# Side-chain substitutions in a nanobody against a bacterial DUF3791 protein

The target is a bacterial DUF3791 domain-containing protein, possibly just one domain of it. The site is mostly helical and mixes exposed aromatic side chains with charged ones.

Target sequence: MGSKYTYHGIDITLDVYEKICSVVELMAEKENKTFDECYFLFSSSEVYELLQNEESLMWSESAEYLLDEYYRRQEPILA

Starting nanobody (VHH, 119 residues): QVQLQESGGGLVQAGGSLRLSCAASGTTLSIYSMGWYRQAPGKQREWVAGIGPRGGTNYADFVKGRFTISRDNAKNTVFLQMNSLKPEDTAVYYCNRVIAGRLEDQGPWGKGTQVTVSS

Here is the predicted structure of the unmutated complex.
């Protein structure tokens, strides 16, 4: 498999994929929801976007930190 | 007040198709992630599919590419095209927002639309 994510010459592709799965697994357990529903929710978020940006360094954070950031960034939808 | 009205259900033979509709009043659906859920007798309500405000979609594993969620924001409506239906798909189908948090905190729910698939 070729490298999709690289940071300063280091291939972090598996680190990014594993982190995404770990965050979604934590969310699914916490909310008592399926992996697929939580992936739908997380993949639509700013944290998911940052996690895939190598320069953000979000990929290096713990899954728990990232999930907390996900919840912290949820804003009420105001009309 | 917000009201959701599901329609398009019915009785079909296995292998058949149905198209469900979800119309909303009292709110504008275009800003929300919307989804379909289903509940069979004696079972908990379960997520089937979701569609985001920008059109991104995802599906529960058990639909296996047989269902397609879509939205028409001009009509304030969400759809579920169900193909290759199986008896296991028999349930009442509901639409709602897909939000973070526990399912019991979601509401209001509509009356749903019954889908019955005969073998």
């Amino acid at each position: 498999m070729g490298s999709k994510y690289t940071y300063h010459g280091i291939d972090i592709t598996l680190d990014v994929y594993e982190k995404i799965c770990s965050v979604v697994e934590l969310m699914a357990e916490k909310e008592n929801k399926t992996f697929d529903e939580c992936y739908f929710l997380f993949s639509s978020s700013e944290v998911y976007e940052l996690l895939q940006n190598e320069e953000s360094l979000m990929w290096s954070e713990s899954a728990e930190y990232l999930l907390d950031e996900y919840y912290r960034r949820q804003e009420p939808i105001l009309a | 007040q917000v009201q959701l009205q599901e329609s398009g259900g019915g009785l079909v033979q296995a292998g058949g198709s149905l198209r469900l509709s979800c119309a909303a009043s009292g709110t504008t659906l275009s800003i929300y992630s919307m989804g379909w859920y289903r509940q069979a007798p004696g079972k908990q309500r379960e997520w089937v599919a979701g569609i985001g405000p920008r059109g991104g979609t995802n599906y529960a594993d058990f639909v296996k590419g047989r269902f397609t969620i879509s939205r028409d924001n001009a009509k304030n409506t969400v759809f579920l095209q169900m193909n290759s239906l199986k008896p296991e798909d028999t349930a009442v189908y509901y639409c709602n927002r897909v939000i973070a948090g526990r399912l019991e905190d979601q509401g209001p729910w509509g009356k749903g639309t019954q889908v019955t698939v005969s073998s």

Numbering runs sequentially along each chain, with no antibody scheme. All structures and binding effects here are inferred by computation, not observed in experiments.

In the starting model, binder S33, W47, N58 and V98 surround target F40. Binder Y37 hydrogen-bonds to target E37, and the CDR3 backbone bonds to target E31 and K33. Each round is compared with the parent sequence, meaning the best design up to that point.

## Round 1: R54T/A100V/Q106E

With R54T/A100V/Q106E, predicted affinity is much lower. In the parent, binder R54 in CDR2 grazes target S44. In CDR3, A100 sits loosely among target residues including E31, Y70 and Y71, while binder Q106 has no consistent partner. The variant cannot be placed reliably, so contacts cannot identify the harmful substitution.

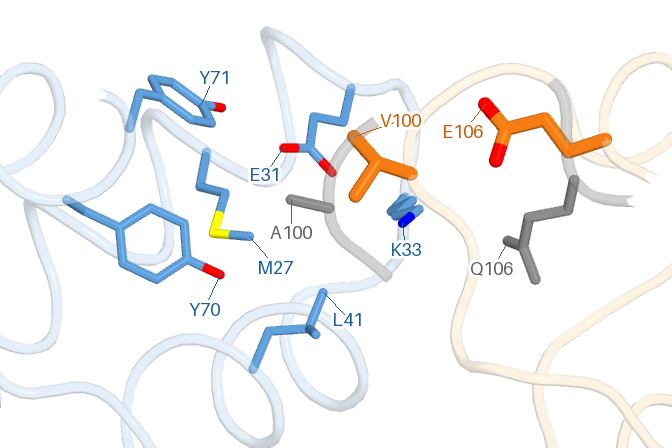
A100V and Q106E overlaid on the parent pose, with old side chains gray, new ones orange, and target residues including E31, Y70 and Y71 blue. Throughout, dashed lines are the polar contacts of just the one model drawn; the text goes by what most predictions agree on, which may be fewer bonds.

## Round 2: S33N/A100N/R102L

S33N/A100N/R102L is predicted to strengthen binding. In CDR1, N33 rests on target F40 as serine did. Binder N100 turns alanine's loose fit into hydrogen bonds with target E31, Y70 and Q74, and packs against E31, Y70 and Y71. Binder L102 lies against target E31, which arginine only brushed.

An amide can both donate and accept hydrogen bonds, which plausibly suits this polar, aromatic patch, although no substitution is tested alone. All three carry forward.

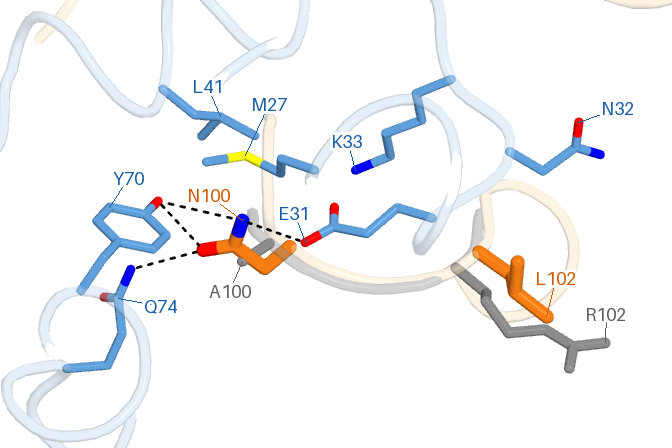
A100N and R102L with nearby target residues, including E31, Y70 and Q74.

## Round 3: I99V

I99V leaves predicted affinity essentially unchanged. This CDR3 position hydrogen-bonds to target K33 through its backbone with either residue, which probably explains why losing a methyl group matters little. The parent sequence keeps I99.

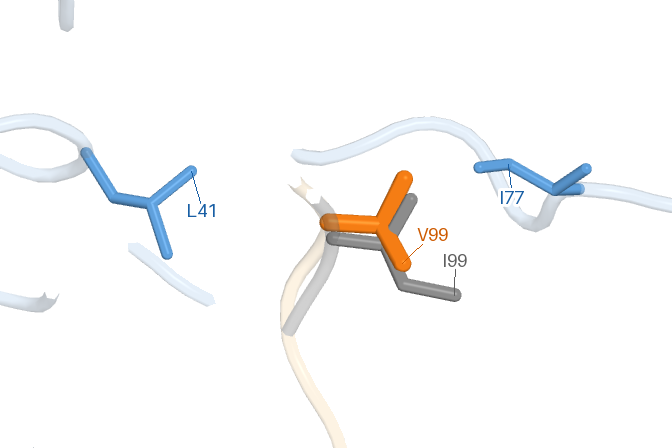
I99V with target L41 and I77.

## Round 4: G50T/R54G/L102E

The G50T/R54G/L102E variant is expected to be a much weaker binder. In the parent, binder G50 skims target F40, binder R54 skims target S44 and E49, and binder L102 leans on target E31. The variant has no dependable bound model. Glutamate might repel target E31, or threonine might crowd F40, but their effects cannot be separated.

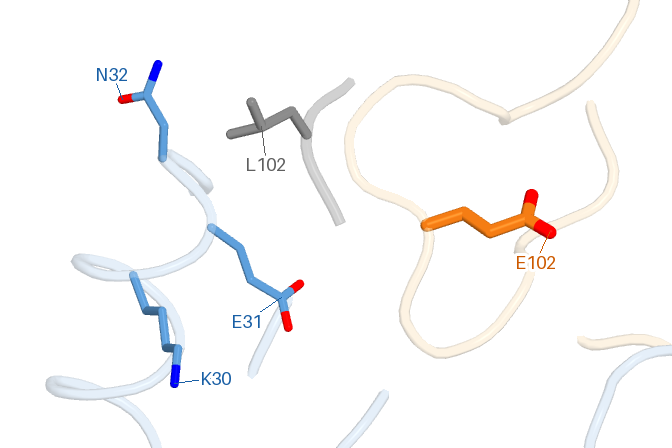
L102E superimposed on the parent pose beside target K30, E31 and N32.

## Round 5: I51L

Predicted affinity is far lower with I51L alone. Both isomers make only glancing contact with target F40, yet binder N100 loses its hydrogen bond to target E31, and the binder G101 backbone loses its bond to target K33. The local contacts do not explain how a CDR2 change reaches CDR3, though altered packing within the nanobody is one possibility.

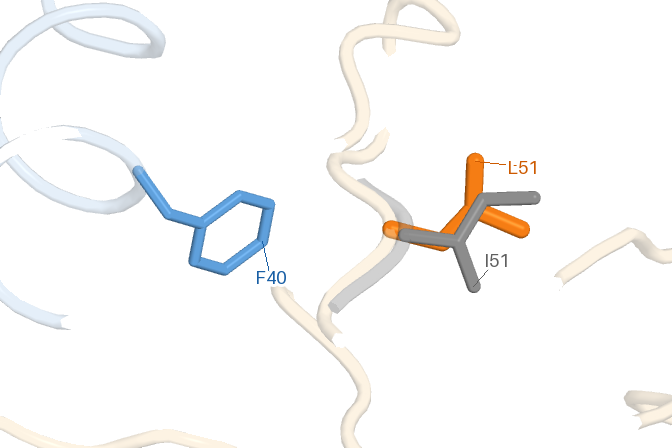
I51L next to target F40.

## Round 6: N100R

N100R is predicted to weaken binding. Arginine still lies against target Y70 and Q74, but asparagine's hydrogen bonds disappear, along with its packing on target E31 and Y71. No salt bridge to E31 takes their place. The longer side chain probably cannot put its polar end where the compact amide fits.

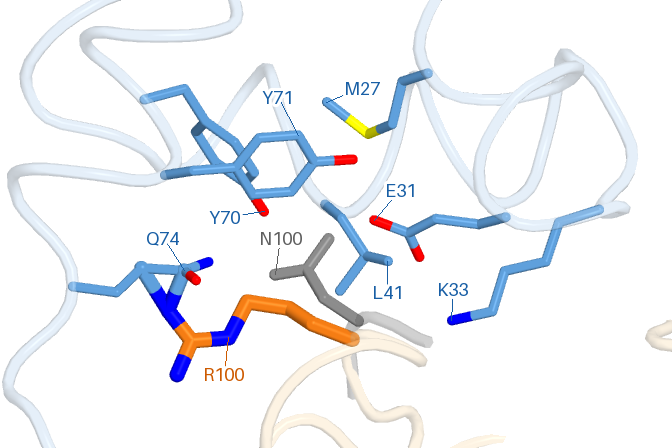
N100R among target residues including E31, Y70, Y71 and Q74.

## Round 7: G101P

G101P is expected to make a far weaker binder. The backbone of G101 in CDR3 hydrogen-bonds to target E31 and K33, and the proline variant finds no convincing placement. Proline lacks a backbone NH and restricts loop geometry, either of which could disrupt those bonds.

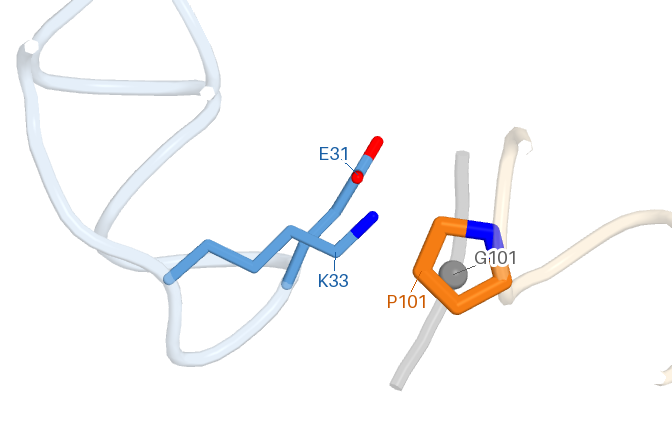
G101P laid over the parent pose, with target E31 and K33.

## Round 8: N33V

With N33V, predicted affinity is sharply lower. Both serine and asparagine at this CDR1 position sit against target F40, whereas the valine complex is too uncertain to interpret. Valine may look like a natural partner for phenylalanine, but its branching near the backbone or its lack of a polar group may suit this spot poorly.

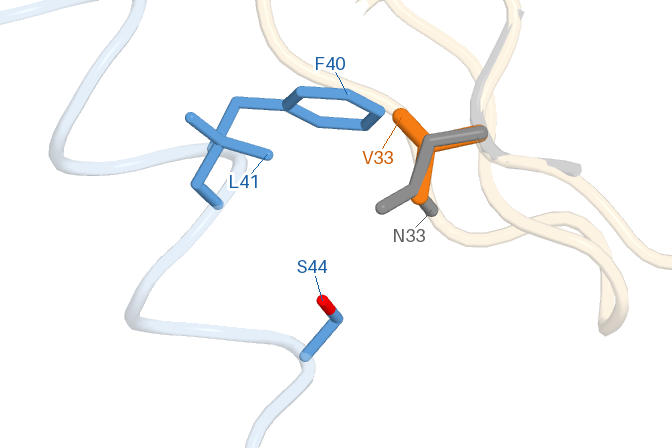
N33V mapped onto the parent pose near target F40, L41 and S44.

## Round 9: G50D

G50D is predicted to weaken binding greatly. Binder G50 lies at the edge of target F40, and no reliable complex emerges with aspartate. Glycine probably leaves room for the ring, while aspartate adds both bulk and negative charge near target E37.

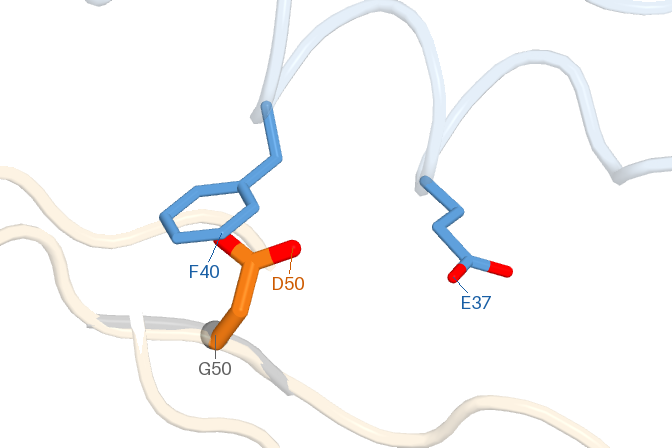
G50D overlaid on the parent pose, with target E37 and F40.

## Round 10: Y32R/N100S/L102I

Y32R/N100S/L102I is expected to be a weaker binder. In CDR1, R32 bonds to the backbone of target L78, where tyrosine only grazed target I77. Binder I102 packs against target K30 and Y71 instead of E31. Binder S100 keeps the hydrogen bond to target Y70 but loses those to E31 and Q74, as well as asparagine's packing.

The backbone bond from binder G101 to target K33 also goes. The losses seem to outweigh the gains, though no single substitution can be blamed.

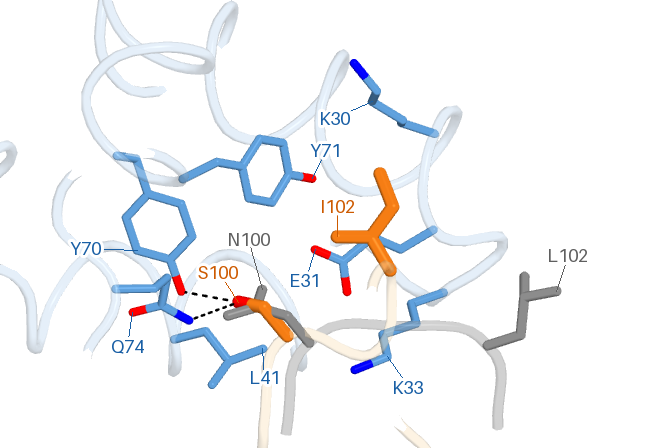
N100S and L102I with target residues including K30, E31, Y70 and Y71.

## Round 11: Y32F/G56A/G101P

Predicted affinity is much lower for Y32F/G56A/G101P. Binder Y32 and G56 (CDR2) make only light contact in the parent, with target I77 and F40 respectively, and the variant's placement is unresolved. G101P was very damaging alone and could account for this result, so little is learned about its companions.

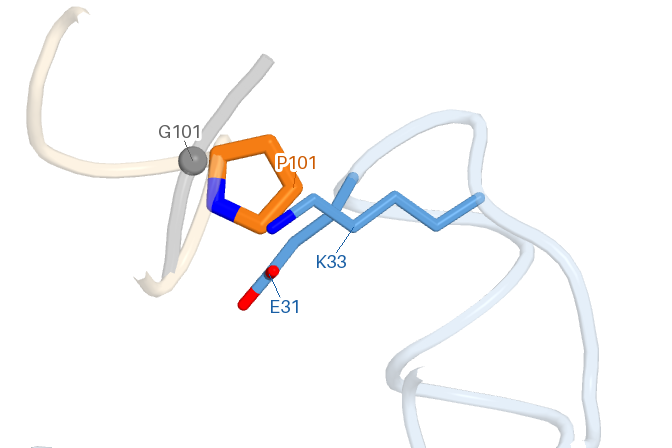
G101P from this variant on the parent pose, beside target E31 and K33.

## Round 12: T57M/V98K/G101R

Together, T57M/V98K/G101R are predicted to weaken binding severely. T57 in CDR2 has no stable target contact, but V98 in CDR3 nestles against target E37, F40 and L41, and binder G101 supplies backbone bonds to target E31 and K33. Lysine may force a charge into a largely nonpolar contact. Without a trustworthy model of the variant, that remains a guess.

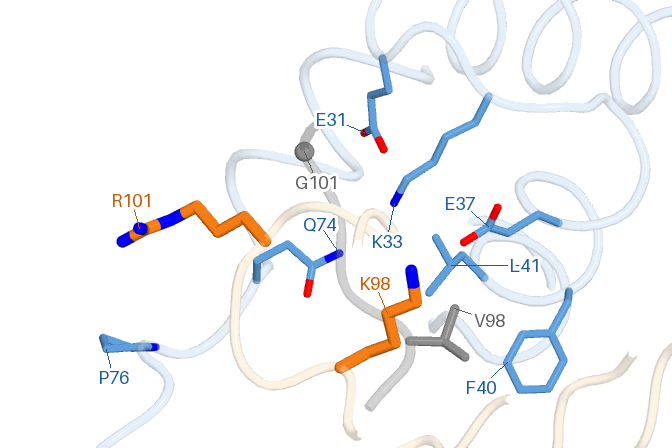
G101R and V98K superimposed on the parent pose, with target residues including E31, K33, E37, F40 and L41.

## Round 13: G52M/R54W/N100L

G52M/R54W/N100L is expected to give a much weaker binder. In the parent's CDR2, G52 brushes target F40 and R54 brushes target S44 and E49. The variant's contacts cannot be read with confidence. Leucine's side chain cannot reproduce the hydrogen bonds of binder N100, and the bulky CDR2 replacements may also fit poorly.

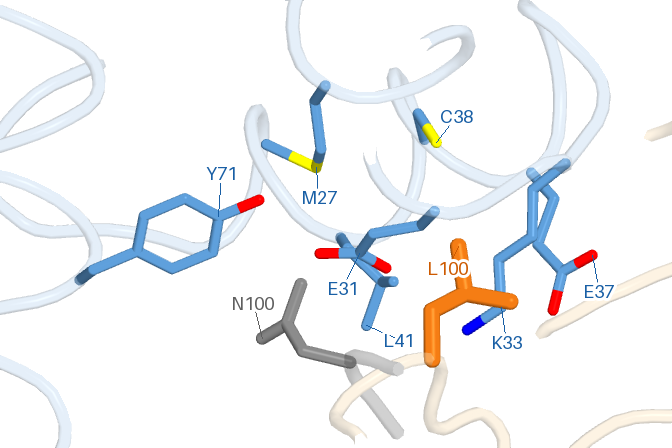
N100L laid over the parent pose amid target residues including M27, E31, L41 and Y71.

## Round 14: G50F/I51M/R97F

For G50F/I51M/R97F, predicted affinity is far lower. Binder G50 and I51 border target F40, while R97 in CDR3 has no regular target partner. No credible bound arrangement emerges. Positions 50 and 51 were each sensitive when changed alone, so disruption beside F40 is a reasonable inference. The round 2 design remains the parent sequence.

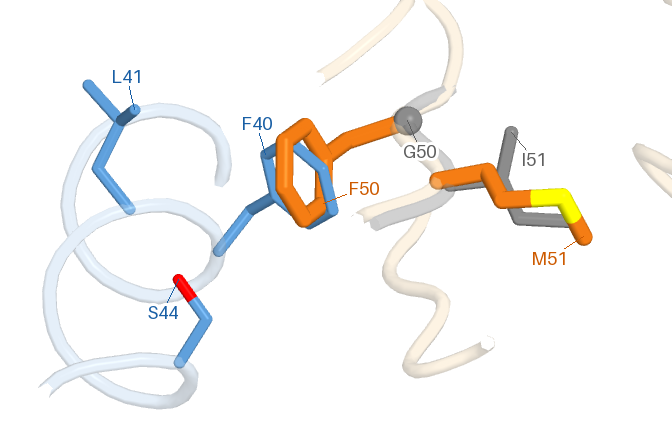
G50F and I51M mapped onto the parent pose, with target F40, L41 and S44.

## Round 15: G101T

The G101T variant is expected to be a stronger binder. Threonine keeps the backbone bond to target E31 and adds one from its hydroxyl, while packing against target K33 replaces the backbone bond to that residue. Nearby, binder L102 gains contact with target K30 and Y71, and binder L103 with target Y71.

This single substitution shows that position 101 does not require glycine, and the neighboring gains suggest a better-seated loop. It joins the parent sequence.

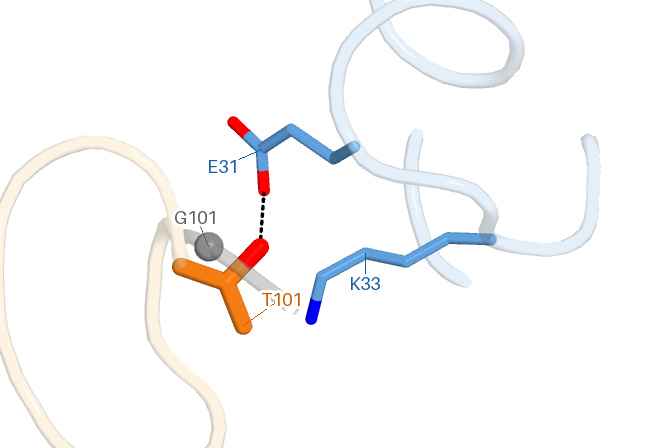
G101T with target E31 and K33.

## Round 16: G52A/N58G/T101A

Predicted affinity is higher with G52A/N58G/T101A. Binder A52 now presses against target F40, which glycine only skimmed. Also in CDR2, G58 gives up asparagine's hydrogen bond to the target D36 backbone and most of its F40 contact. Binder A101 retains the backbone bond to target E31 but loses the hydroxyl bond and the packing on target K33.

A close approach between the negative charges of binder D61 and target D36 also disappears. That relief and the new methyl contact may outweigh the lost bonds, but the credit belongs to the set. All three carry forward.

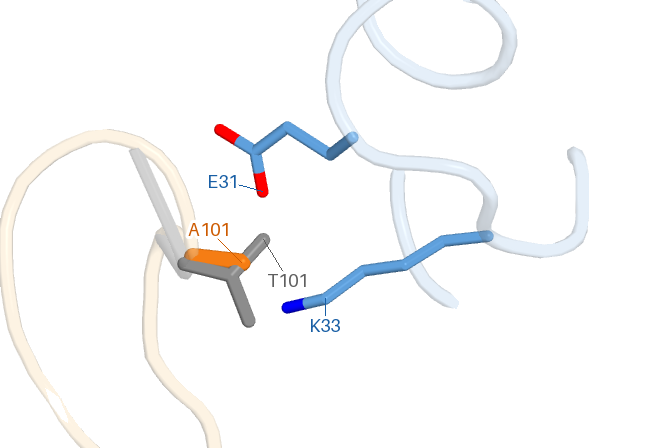
T101A beside target E31 and K33.

## The resulting design: S33N/G52A/N58G/A100N/G101A/R102L

The round 16 design is the best overall and is expected to be a much stronger binder than the starting nanobody. Its interface is modelled with moderate confidence.

Final sequence: QVQLQESGGGLVQAGGSLRLSCAASGTTLSIYNMGWYRQAPGKQREWVAGIAPRGGTGYADFVKGRFTISRDNAKNTVFLQMNSLKPEDTAVYYCNRVINALLEDQGPWGKGTQVTVSS

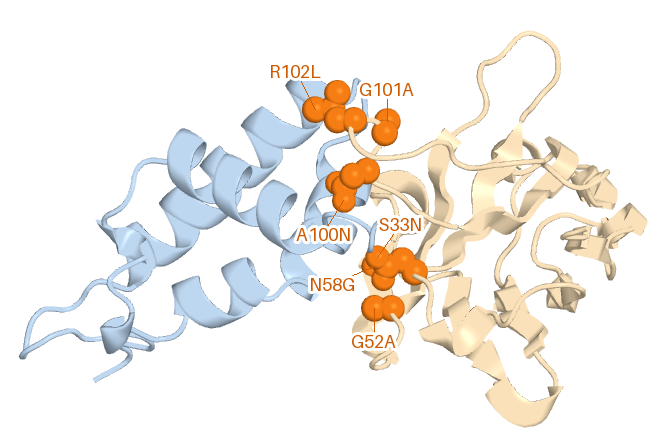
The whole final complex, with the target pale blue, the binder pale orange, and side chains that differ from the start as orange spheres.

## What this target wants from a binder

The predictions favor a close, uncrowded fit around target F40. Binder W47 and V98 provide aromatic and aliphatic surfaces, supported by a small polar residue at 33, glycine at 50 and alanine at 52. Alongside them, binder Y37 and the D61 backbone hydrogen-bond to target E37 and D36, respectively.

In CDR3, they favor asparagine at 100, bonding to target E31 and Y70 and packing against Y71. Binder positions 99 and 101 offer backbone bonds to target K33 and E31, with isoleucine or valine suiting the former position and alanine or threonine the latter. Binder leucines 102 and 103 together cover target K30, E31, Y71 and Q74.

The clearest things to avoid, each predicted to weaken binding alone, are binder N33V, G50D, I51L, N100R and G101P. Large residues at binder positions 50 and 52, lysine at 98 and glutamate at 102 also look unfavorable, although that evidence comes only from combined substitutions.